The target was the YopX protein domain-containing protein from Lactobacillaceae.

Target sequence: MNYRNGRKINVGDILWAKAARWIVTDNYQMRLIGKEMEFTQTILPAFVEYVGNVHENPELLEADK

Starting nanobody binder, numbered sequentially along the chain: QVQLVESGGGLVQVGGSLRLSCVVSGSVSNILATGWYRQAPGKRREMVADIWSSGTTYYAGSVKGRFTISRDNAKKTSYLQMNNVKPEDTGVYYCRLIEFLLYWGQGTQVTVSS

Here is the predicted structure of the unmutated complex.
């Protein structure tokens, strides 16, 4: 499964979609970041923006005020 | 609220072993992933290892083959087994649930002595 630009979708990718940040799960869904509630949705590759990956950019999980 | 407490740090000899623990408490229904990170003085915080709900693990290249991440879901605890430690492993070690935006706590200090 690839993003619209042909980049492969990997576990731990951080995405921007629906005015929020999401993380790609190990069963290739996207889970909302930063909430204590679990929200998991199907990845629609044409409608998500790749931001980075937690294994390369762990700072992307930093809490902001 | 969700809290994480790191423990098990201390002084360890070069080539020795140490096991770190991360205990999760609070209202958490499904943990996606737990990660271990470290920071040495004057350096950026770096990923060490993480373990995902399927059991999949990832390791930084500098620790692969020496460190092992594991978990005990019944205890909501993850472990980082550090073997054959080197001076460059010195630093403060932190754990996090990858899907939560948490402040970095104090962590647990690991100091590798020669």
């Amino acid at each position: 499964m690839n993003y619209r630009n042909g980049r492969k979708i990997n576990v731990g990718d951080i995405l921007w979609a629906k005015a929020a940040r999401w993380i790609v799960t190990d069963n290739y869904q996207m889970r909302l970041i930063g909430k204590e509630m679990e929200f998991t949705q199907t990845i629609l590759p044409a409608f998500v923006e790749y931001v980075g990956n937690v294994h390369e950019n762990p700072e992307l999980l930093e809490a902001d005020k | 609220q969700v809290q994480l407490v790191e423990s098990g740090g201390g002084l360890v000899q070069v080539g020795g072993s140490l096991r770190l623990s991360c205990v999760v408490s609070g209202s958490v229904s499904n943990i996606l992933a737990t990660g271990w990170y470290r920071q040495a003085p004057g350096k950026r915080r770096e990923m060490v290892a993480d373990i995902w709900s399927s059991g999949t693990t990832y390791y930084a290249g500098s620790v692969k083959g020496r460190f092992t991440i594991s978990r005990d879901n019944a205890k909501k605890t993850s472990y980082l087994q550090m073997n054959n430690v080197k001076p460059e492993d010195t630093g403060v070690y932190y754990c996090r649930l990858i899907e939560f935006l948490l402040y970095w706590g104090q962590g647990t200090q690991v100091t590798v002595s020669s």

Every structure and binding effect described here was a computational prediction, not a measurement.

## Candidate 1

The binder received Leu32His and Tyr103Val. The predicted outcome was a loss of affinity. In CDR1, Leu32 had rested against target Thr25 and Arg31; histidine kept Thr25 but exchanged Arg31 for a hydrogen bond to Glu38. In CDR3, Tyr103 had only grazed the target, and valine made no lasting contact. Binder Asn30 also lost its backbone hydrogen bond to target Arg31. Neither replacement could be blamed alone, and the starting design remained the current lead.

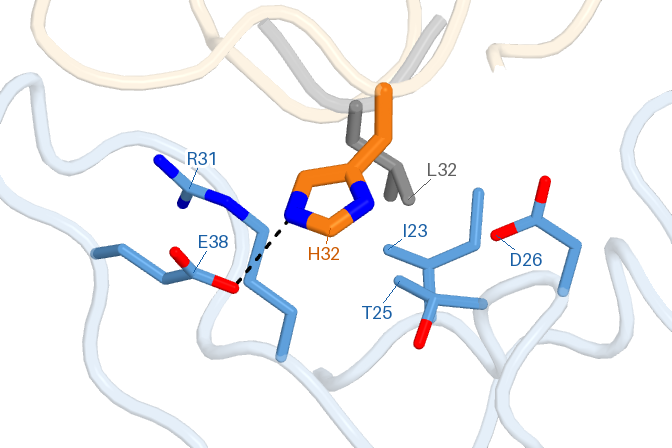
Leu32His near target Thr25, Arg31 and Glu38, with the old side chain gray, the new one orange and target residues blue. Dashes in these pictures mark polar contacts in a single prediction; the discussion ignores those that don't recur across predictions.

## Candidate 2

With Asp50Ser in CDR2, predicted binding held about level. Serine preserved the hydrogen bond that aspartate had made to target His55, suggesting that a polar partner sufficed there without a negative charge. The replacement was not kept.

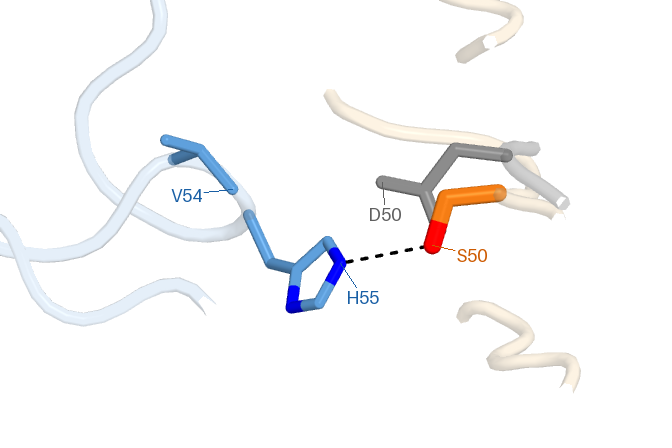
Asp50Ser beside target Val54 and His55.

## Candidate 3

Had Leu32Ser, Tyr58His and Phe100Arg been adopted, the target would have been held far more weakly, by prediction. No reliable binding arrangement emerged. The original side chains had covered three target patches: Thr25 and Arg31, Val11 and His55, and Lys35 and Glu36, respectively. Making all three more polar may have sacrificed too much packing.

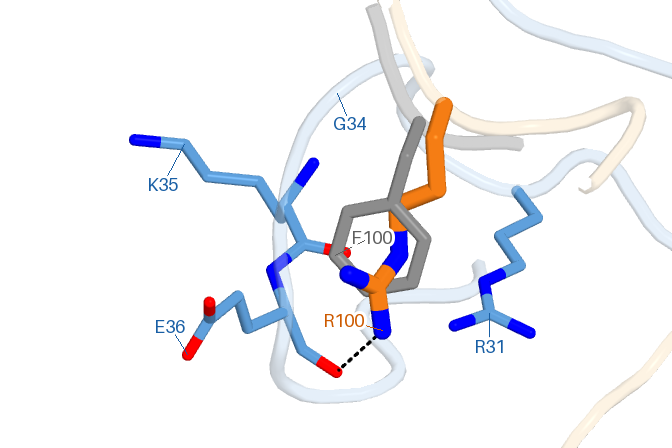
Phe100Arg with target Arg31, Gly34, Lys35 and Glu36.

## Candidate 4

Introducing Leu32Met lowered predicted binding. Methionine retained target Thr25 and reached Ile23 but left Arg31, while binder Tyr58 lost its contact with target Val11. Histidine had also given up Arg31, so leucine's branched shape probably suited this site in a way that hydrophobicity alone could not reproduce.

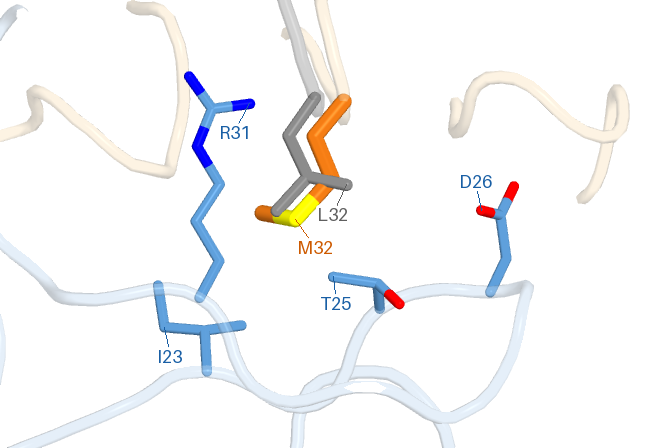
Leu32Met among target Ile23, Thr25, Asp26 and Arg31.

## Candidate 5

The variant with Leu101Arg and Leu102Val in CDR3 was expected to bind about as well as the current lead. Leu101 had lain against target Ile33, Gly34, Leu61 and Ala63. The binder shifted, arginine formed a salt bridge with target Glu36, and Val102 met target Leu61, which binder Arg96 and Ile98 released. Gains and losses apparently balanced, and the lead was unchanged.

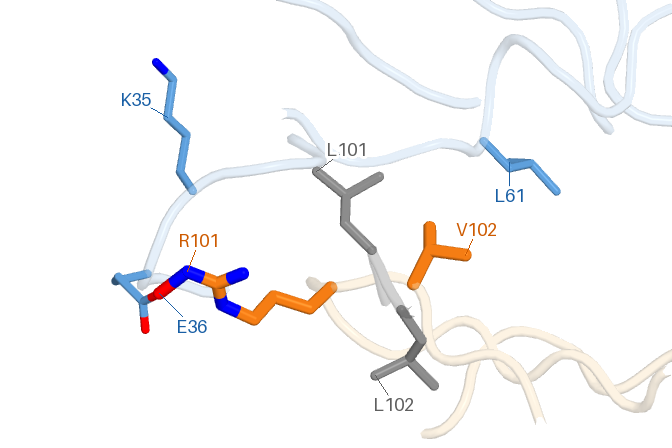
Leu101Arg and Leu102Val near target Lys35, Glu36 and Leu61, with the old binder laid onto the new pose.

## Candidate 6

This candidate combined Trp52Met, Glu99Tyr and Tyr103Val. The predicted outcome was a large loss of affinity, with no credible complex. In CDR2, Trp52 had spanned target Val11, Gly12, Ile23, Thr25 and Asp26, while Glu99 in CDR3 had formed a salt bridge with target Arg31. Losing the broad indole ring was a plausible cause, although it was not tested alone.

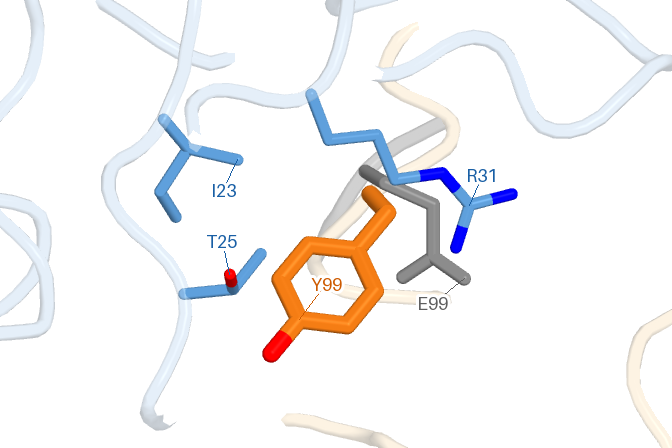
Glu99Tyr near target Ile23, Thr25 and Arg31.

## Candidate 7

For Tyr58His alone, the modelled consequence was poorer binding. The CDR2 tyrosine had touched both Val11 and His55 of the target, whereas histidine reached only His55. A smaller, more polar ring seemed a poorer cover for the nonpolar valine.

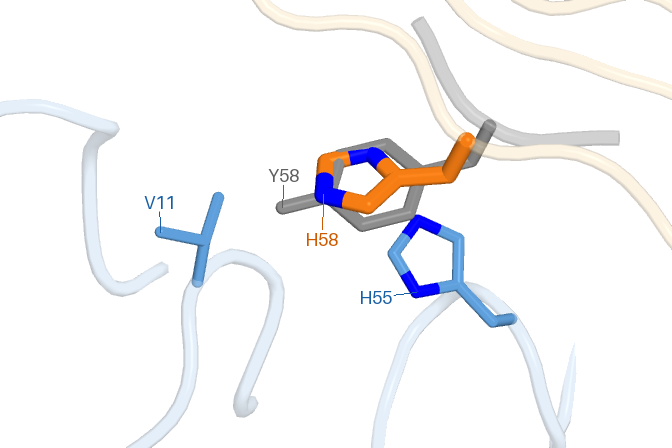
Tyr58His beside target Val11 and His55.

## Candidate 8

Adopting Trp52Glu and Leu102Tyr would have greatly loosened the predicted hold on the target. The complex could not be modelled with confidence. Leu102 had scarcely reached target Ala63, so suspicion fell mainly on position 52, where glutamate would bring negative charge to a partly nonpolar patch bordered by target Asp26.

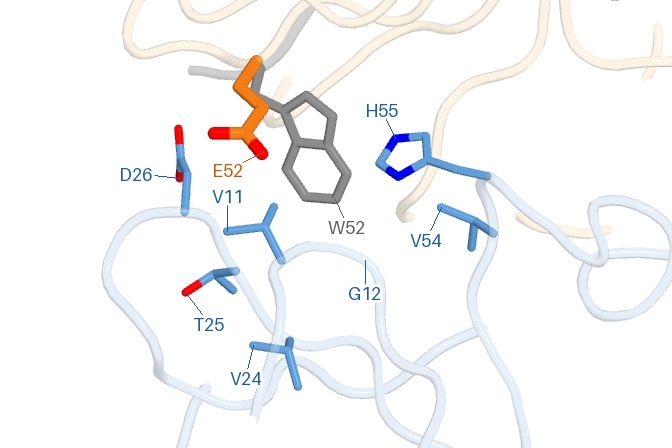
Trp52Glu near target Val11, Gly12, Thr25 and Asp26, with the variant laid onto the earlier design's pose.

## Candidate 9

Introducing Ile31Val, Trp52Arg and Tyr58Ser sharply lowered predicted binding and left the binder without a dependable placement. Ile31 in CDR1 had only brushed target Arg31, but the other replacements removed both rings lying on target Val11. Methionine, glutamate and arginine at position 52 had now all accompanied large losses, consistent with a need for tryptophan's flat surface.

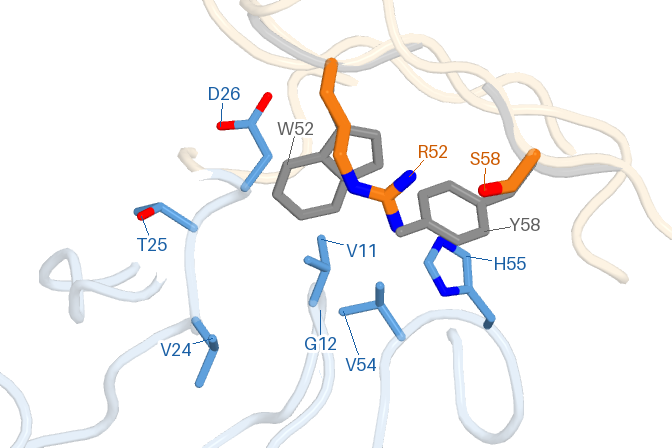
Trp52Arg and Tyr58Ser near target Val11, Asp26 and His55, with the variant laid onto the earlier design's pose.

## Candidate 10

The variant with Tyr58Val, Leu101Ala and Tyr103Trp was expected to bind far less avidly than the current lead. No convincing pose was found. Shortening positions 58 and 101 probably stripped packing from around target Val11 and Leu61, and a larger ring at the peripheral position 103 did not rescue the combination.

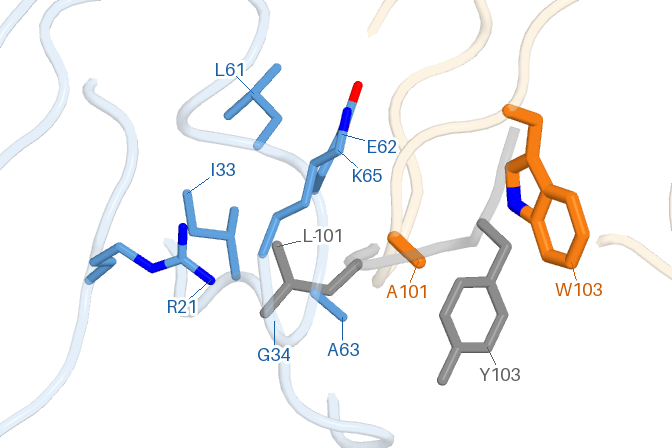
Leu101Ala and Tyr103Trp near target Ile33, Gly34, Leu61, Ala63 and Lys65.

## Candidate 11

The single replacement was Phe100Met, in CDR3. The predicted outcome was a gain of affinity. Methionine lay against target Lys35 and Glu36, as phenylalanine had. Binder Ser29 gained a backbone hydrogen bond to target Arg31, while binder Met47 and Arg96 lost contacts. A flexible chain may have fitted this target loop better, though the contacts did not clearly explain the gain. This candidate became the current lead.

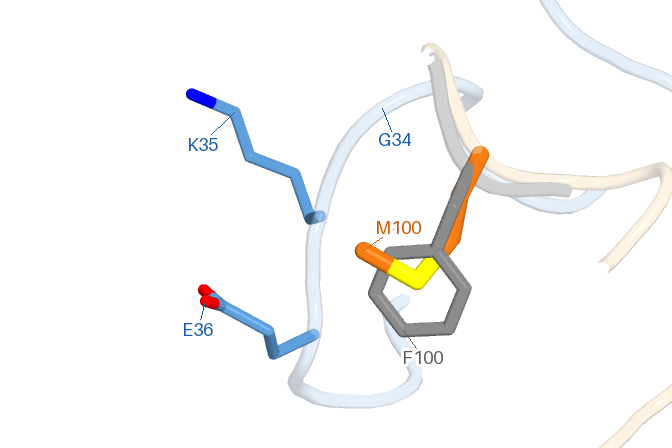
Phe100Met beside target Gly34, Lys35 and Glu36.

## Candidate 12

With Ile98Leu and Leu102Ala in CDR3, predicted binding improved. Leucine kept the contact with target Val54 that isoleucine had made in the current lead. Leu102 had lacked a stable partner, whereas alanine lightly touched target Leu61 and Ala63, and binder Arg96 regained Leu61. Reduced bulk perhaps let the loop settle, but the two effects were not separated. Both replacements were carried forward.

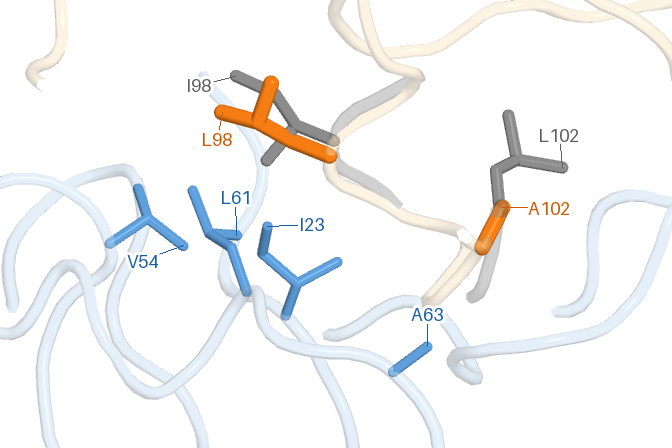
Ile98Leu and Leu102Ala near target Ile23, Val54, Leu61 and Ala63.

## Candidate 13

With Ser29Thr, Tyr58Phe and Glu99Tyr adopted, the target was predicted to be held more tightly. In CDR1, Ser29 had only skimmed target Glu36 and Met37; threonine hydrogen-bonded to Glu38. Tyr99 gave up glutamate's backbone bond to target Gly34, but packed against and hydrogen-bonded to Glu38 and made a backbone bond to Arg31. Phe58 still covered target Val11 and His55, so the hydroxyl appeared dispensable.

The binder's N-terminus and Ser27 released target Glu36, while its framework Tyr37 engaged target Val54 and Pro58. Neutral donors around Glu38 plausibly helped, though no replacement was isolated. All three entered the current lead, suggesting that Glu99Tyr had not by itself caused the loss in candidate 6.

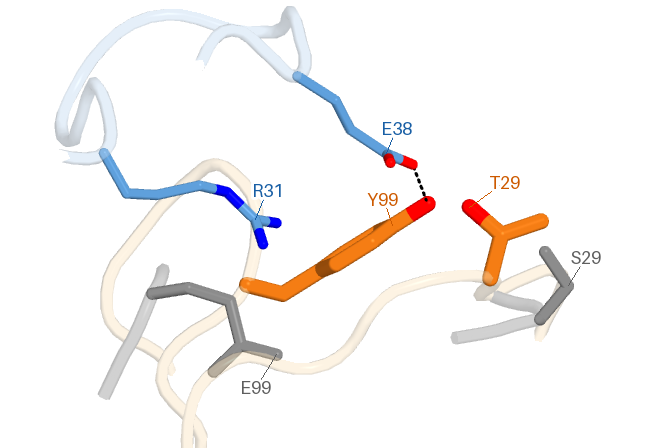
Glu99Tyr and Ser29Thr near target Arg31 and Glu38, with the old binder laid onto the new pose.

## Candidate 14

Introducing Ser54Asn and Leu98Met greatly lowered predicted binding. In CDR2, Ser54 had hydrogen-bonded to target Asp26 and Asn27; of those bonds, asparagine kept only the backbone one to Asp26. Leu98 had by now settled on target Ile23, whereas methionine met Val54. The pose shifted, and binder Asn30, Leu32 and Tyr37 each lost a contact, so the damage may have come from that wider rearrangement.

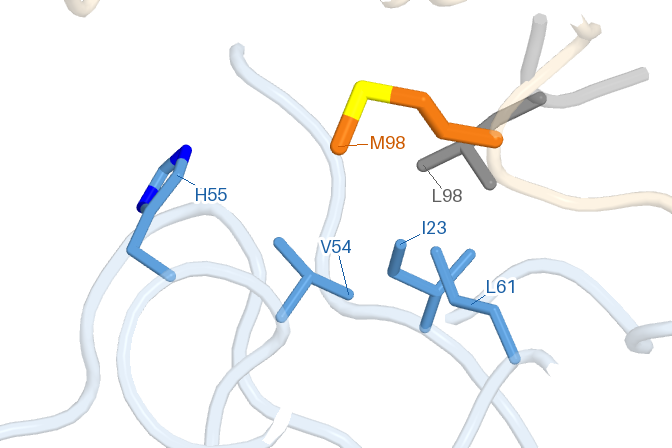
Leu98Met among target Ile23, Val54, His55 and Leu61.

## Candidate 15

The variant with Ser54Asp and Leu101Val was expected to bind much less avidly than the current lead. Aspartate replaced serine's side-chain hydrogen bonds with a negative charge close to target Asp26. Leu101 had stretched along target Gly34, Lys35 and Glu36, but valine reached only Gly34. Repulsion and lost packing could both have contributed.

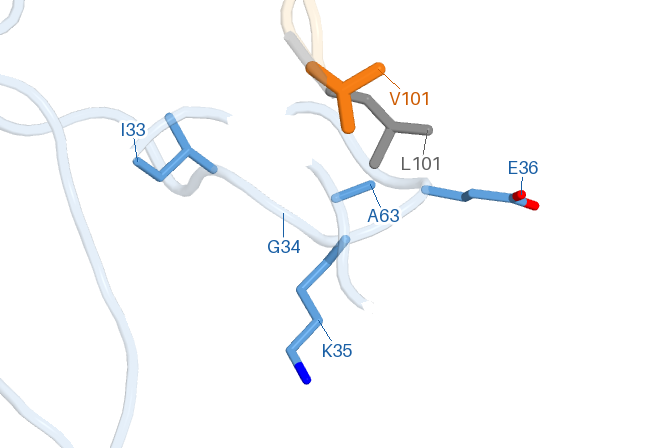
Leu101Val near target Gly34, Lys35 and Glu36.

## Candidate 16

Here the replacement was Ser54Ile. The predicted outcome was little change in affinity. Isoleucine kept the backbone bond to target Asp26 and packed against Asp26 and Asn27, while binder Ser53 added a backbone bond to Asp26. Serine's hydroxyl thus seemed replaceable, and its absence alone was unlikely to explain the previous two losses. The current lead retained serine.

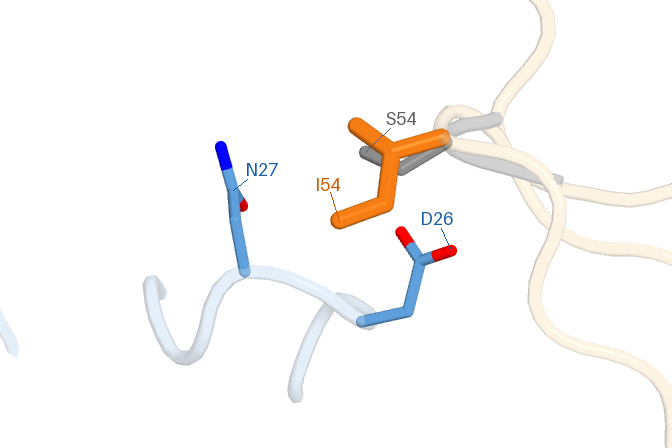
Ser54Ile beside target Asp26 and Asn27.

## Candidate 17

For Met100Ser, the modelled consequence was much poorer binding. In the current lead, methionine lay along target Glu36, Met37 and Glu38. Serine preserved the backbone bond to target Gly34 and added a hydrogen bond to the Lys35 backbone, but lost all that packing. Binder Arg44 also lost its salt bridge to target Glu59. One extra polar contact apparently could not replace a long nonpolar side chain.

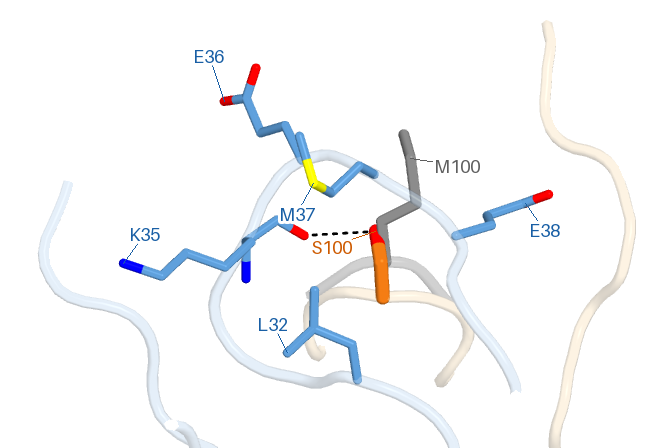
Met100Ser near target Lys35, Glu36, Met37 and Glu38.

## Candidate 18

Had Thr56Asp been adopted in CDR2, the predicted hold on the target would have been far weaker. Threonine had hydrogen-bonded to target Asp26; aspartate stayed against it but lost the bond and brought two like charges together. As a lone replacement, this gave the clearest evidence that Asp26 disfavored acidic neighbors.

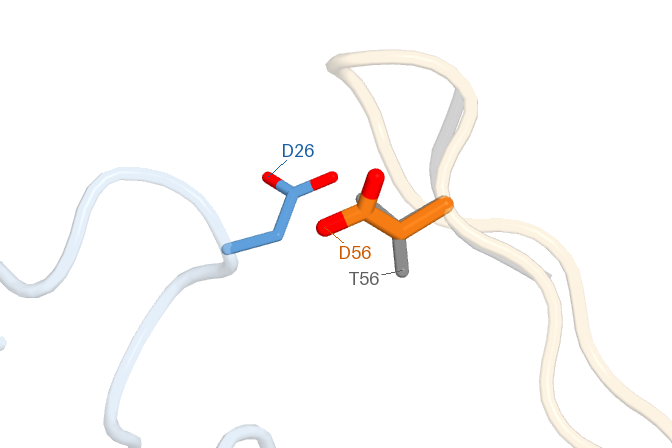
Thr56Asp beside target Asp26.

## Candidate 19

Introducing Asn30Val, Arg96Tyr and Leu98Glu sharply lowered predicted binding. Valine touched target Met37 but forfeited asparagine's hydrogen bonds to Arg31 and Glu38. Position 96 went from grazing target Val54 to packing against Leu61. Glu98 formed a salt bridge with target Arg31, yet placed its charge beside nonpolar Ile23. The new contacts probably failed to repay the lost bonds and the cost of burying charge.

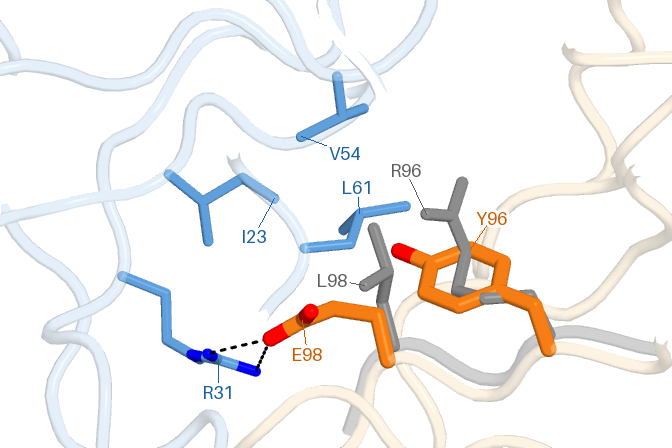
Leu98Glu and Arg96Tyr near target Ile23, Arg31, Val54 and Leu61.

## What the predictions favored

The best design was candidate 13, carrying Ser29Thr, Tyr58Phe, Ile98Leu, Glu99Tyr, Phe100Met and Leu102Ala. Its interface was modelled with confidence, and its predicted binding far surpassed that of the starting design.

Final sequence: QVQLVESGGGLVQVGGSLRLSCVVSGSVTNILATGWYRQAPGKRREMVADIWSSGTTFYAGSVKGRFTISRDNAKKTSYLQMNNVKPEDTGVYYCRLLYMLAYWGQGTQVTVSS

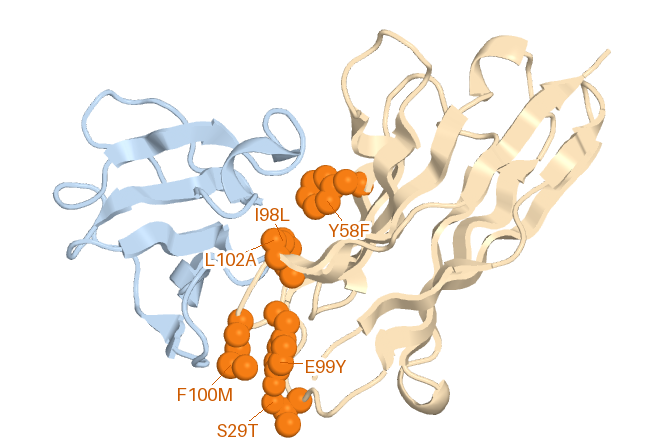
The final complex, with the target pale blue, the binder pale orange and side chains that differ from the start as orange spheres.

The predictions favored shaped nonpolar cover for the target surface around Val11, Ile23, Thr25 and His55: tryptophan at binder position 52, leucine at 32 and 98, and phenylalanine or tyrosine at 58. The target loop from Gly34 to Glu38 was best served by long side chains, methionine at binder position 100 and leucine at 101, with a small alanine at 102 facing target Leu61.

Acidic target residues suited neutral hydrogen-bond donors: binder Thr29, Asn30 and Tyr99 around Glu38, and Ser53, Ser54 and Thr56 around Asp26. Binder position 54 also tolerated isoleucine, and position 50 accepted aspartate or serine opposite target His55.

The predictions argued against placing negative charge near target Asp26, replacing binder Trp52, or shrinking binder positions 58, 100 and 101. New salt bridges and hydrogen bonds brought no predicted advantage when they came at the expense of established packing.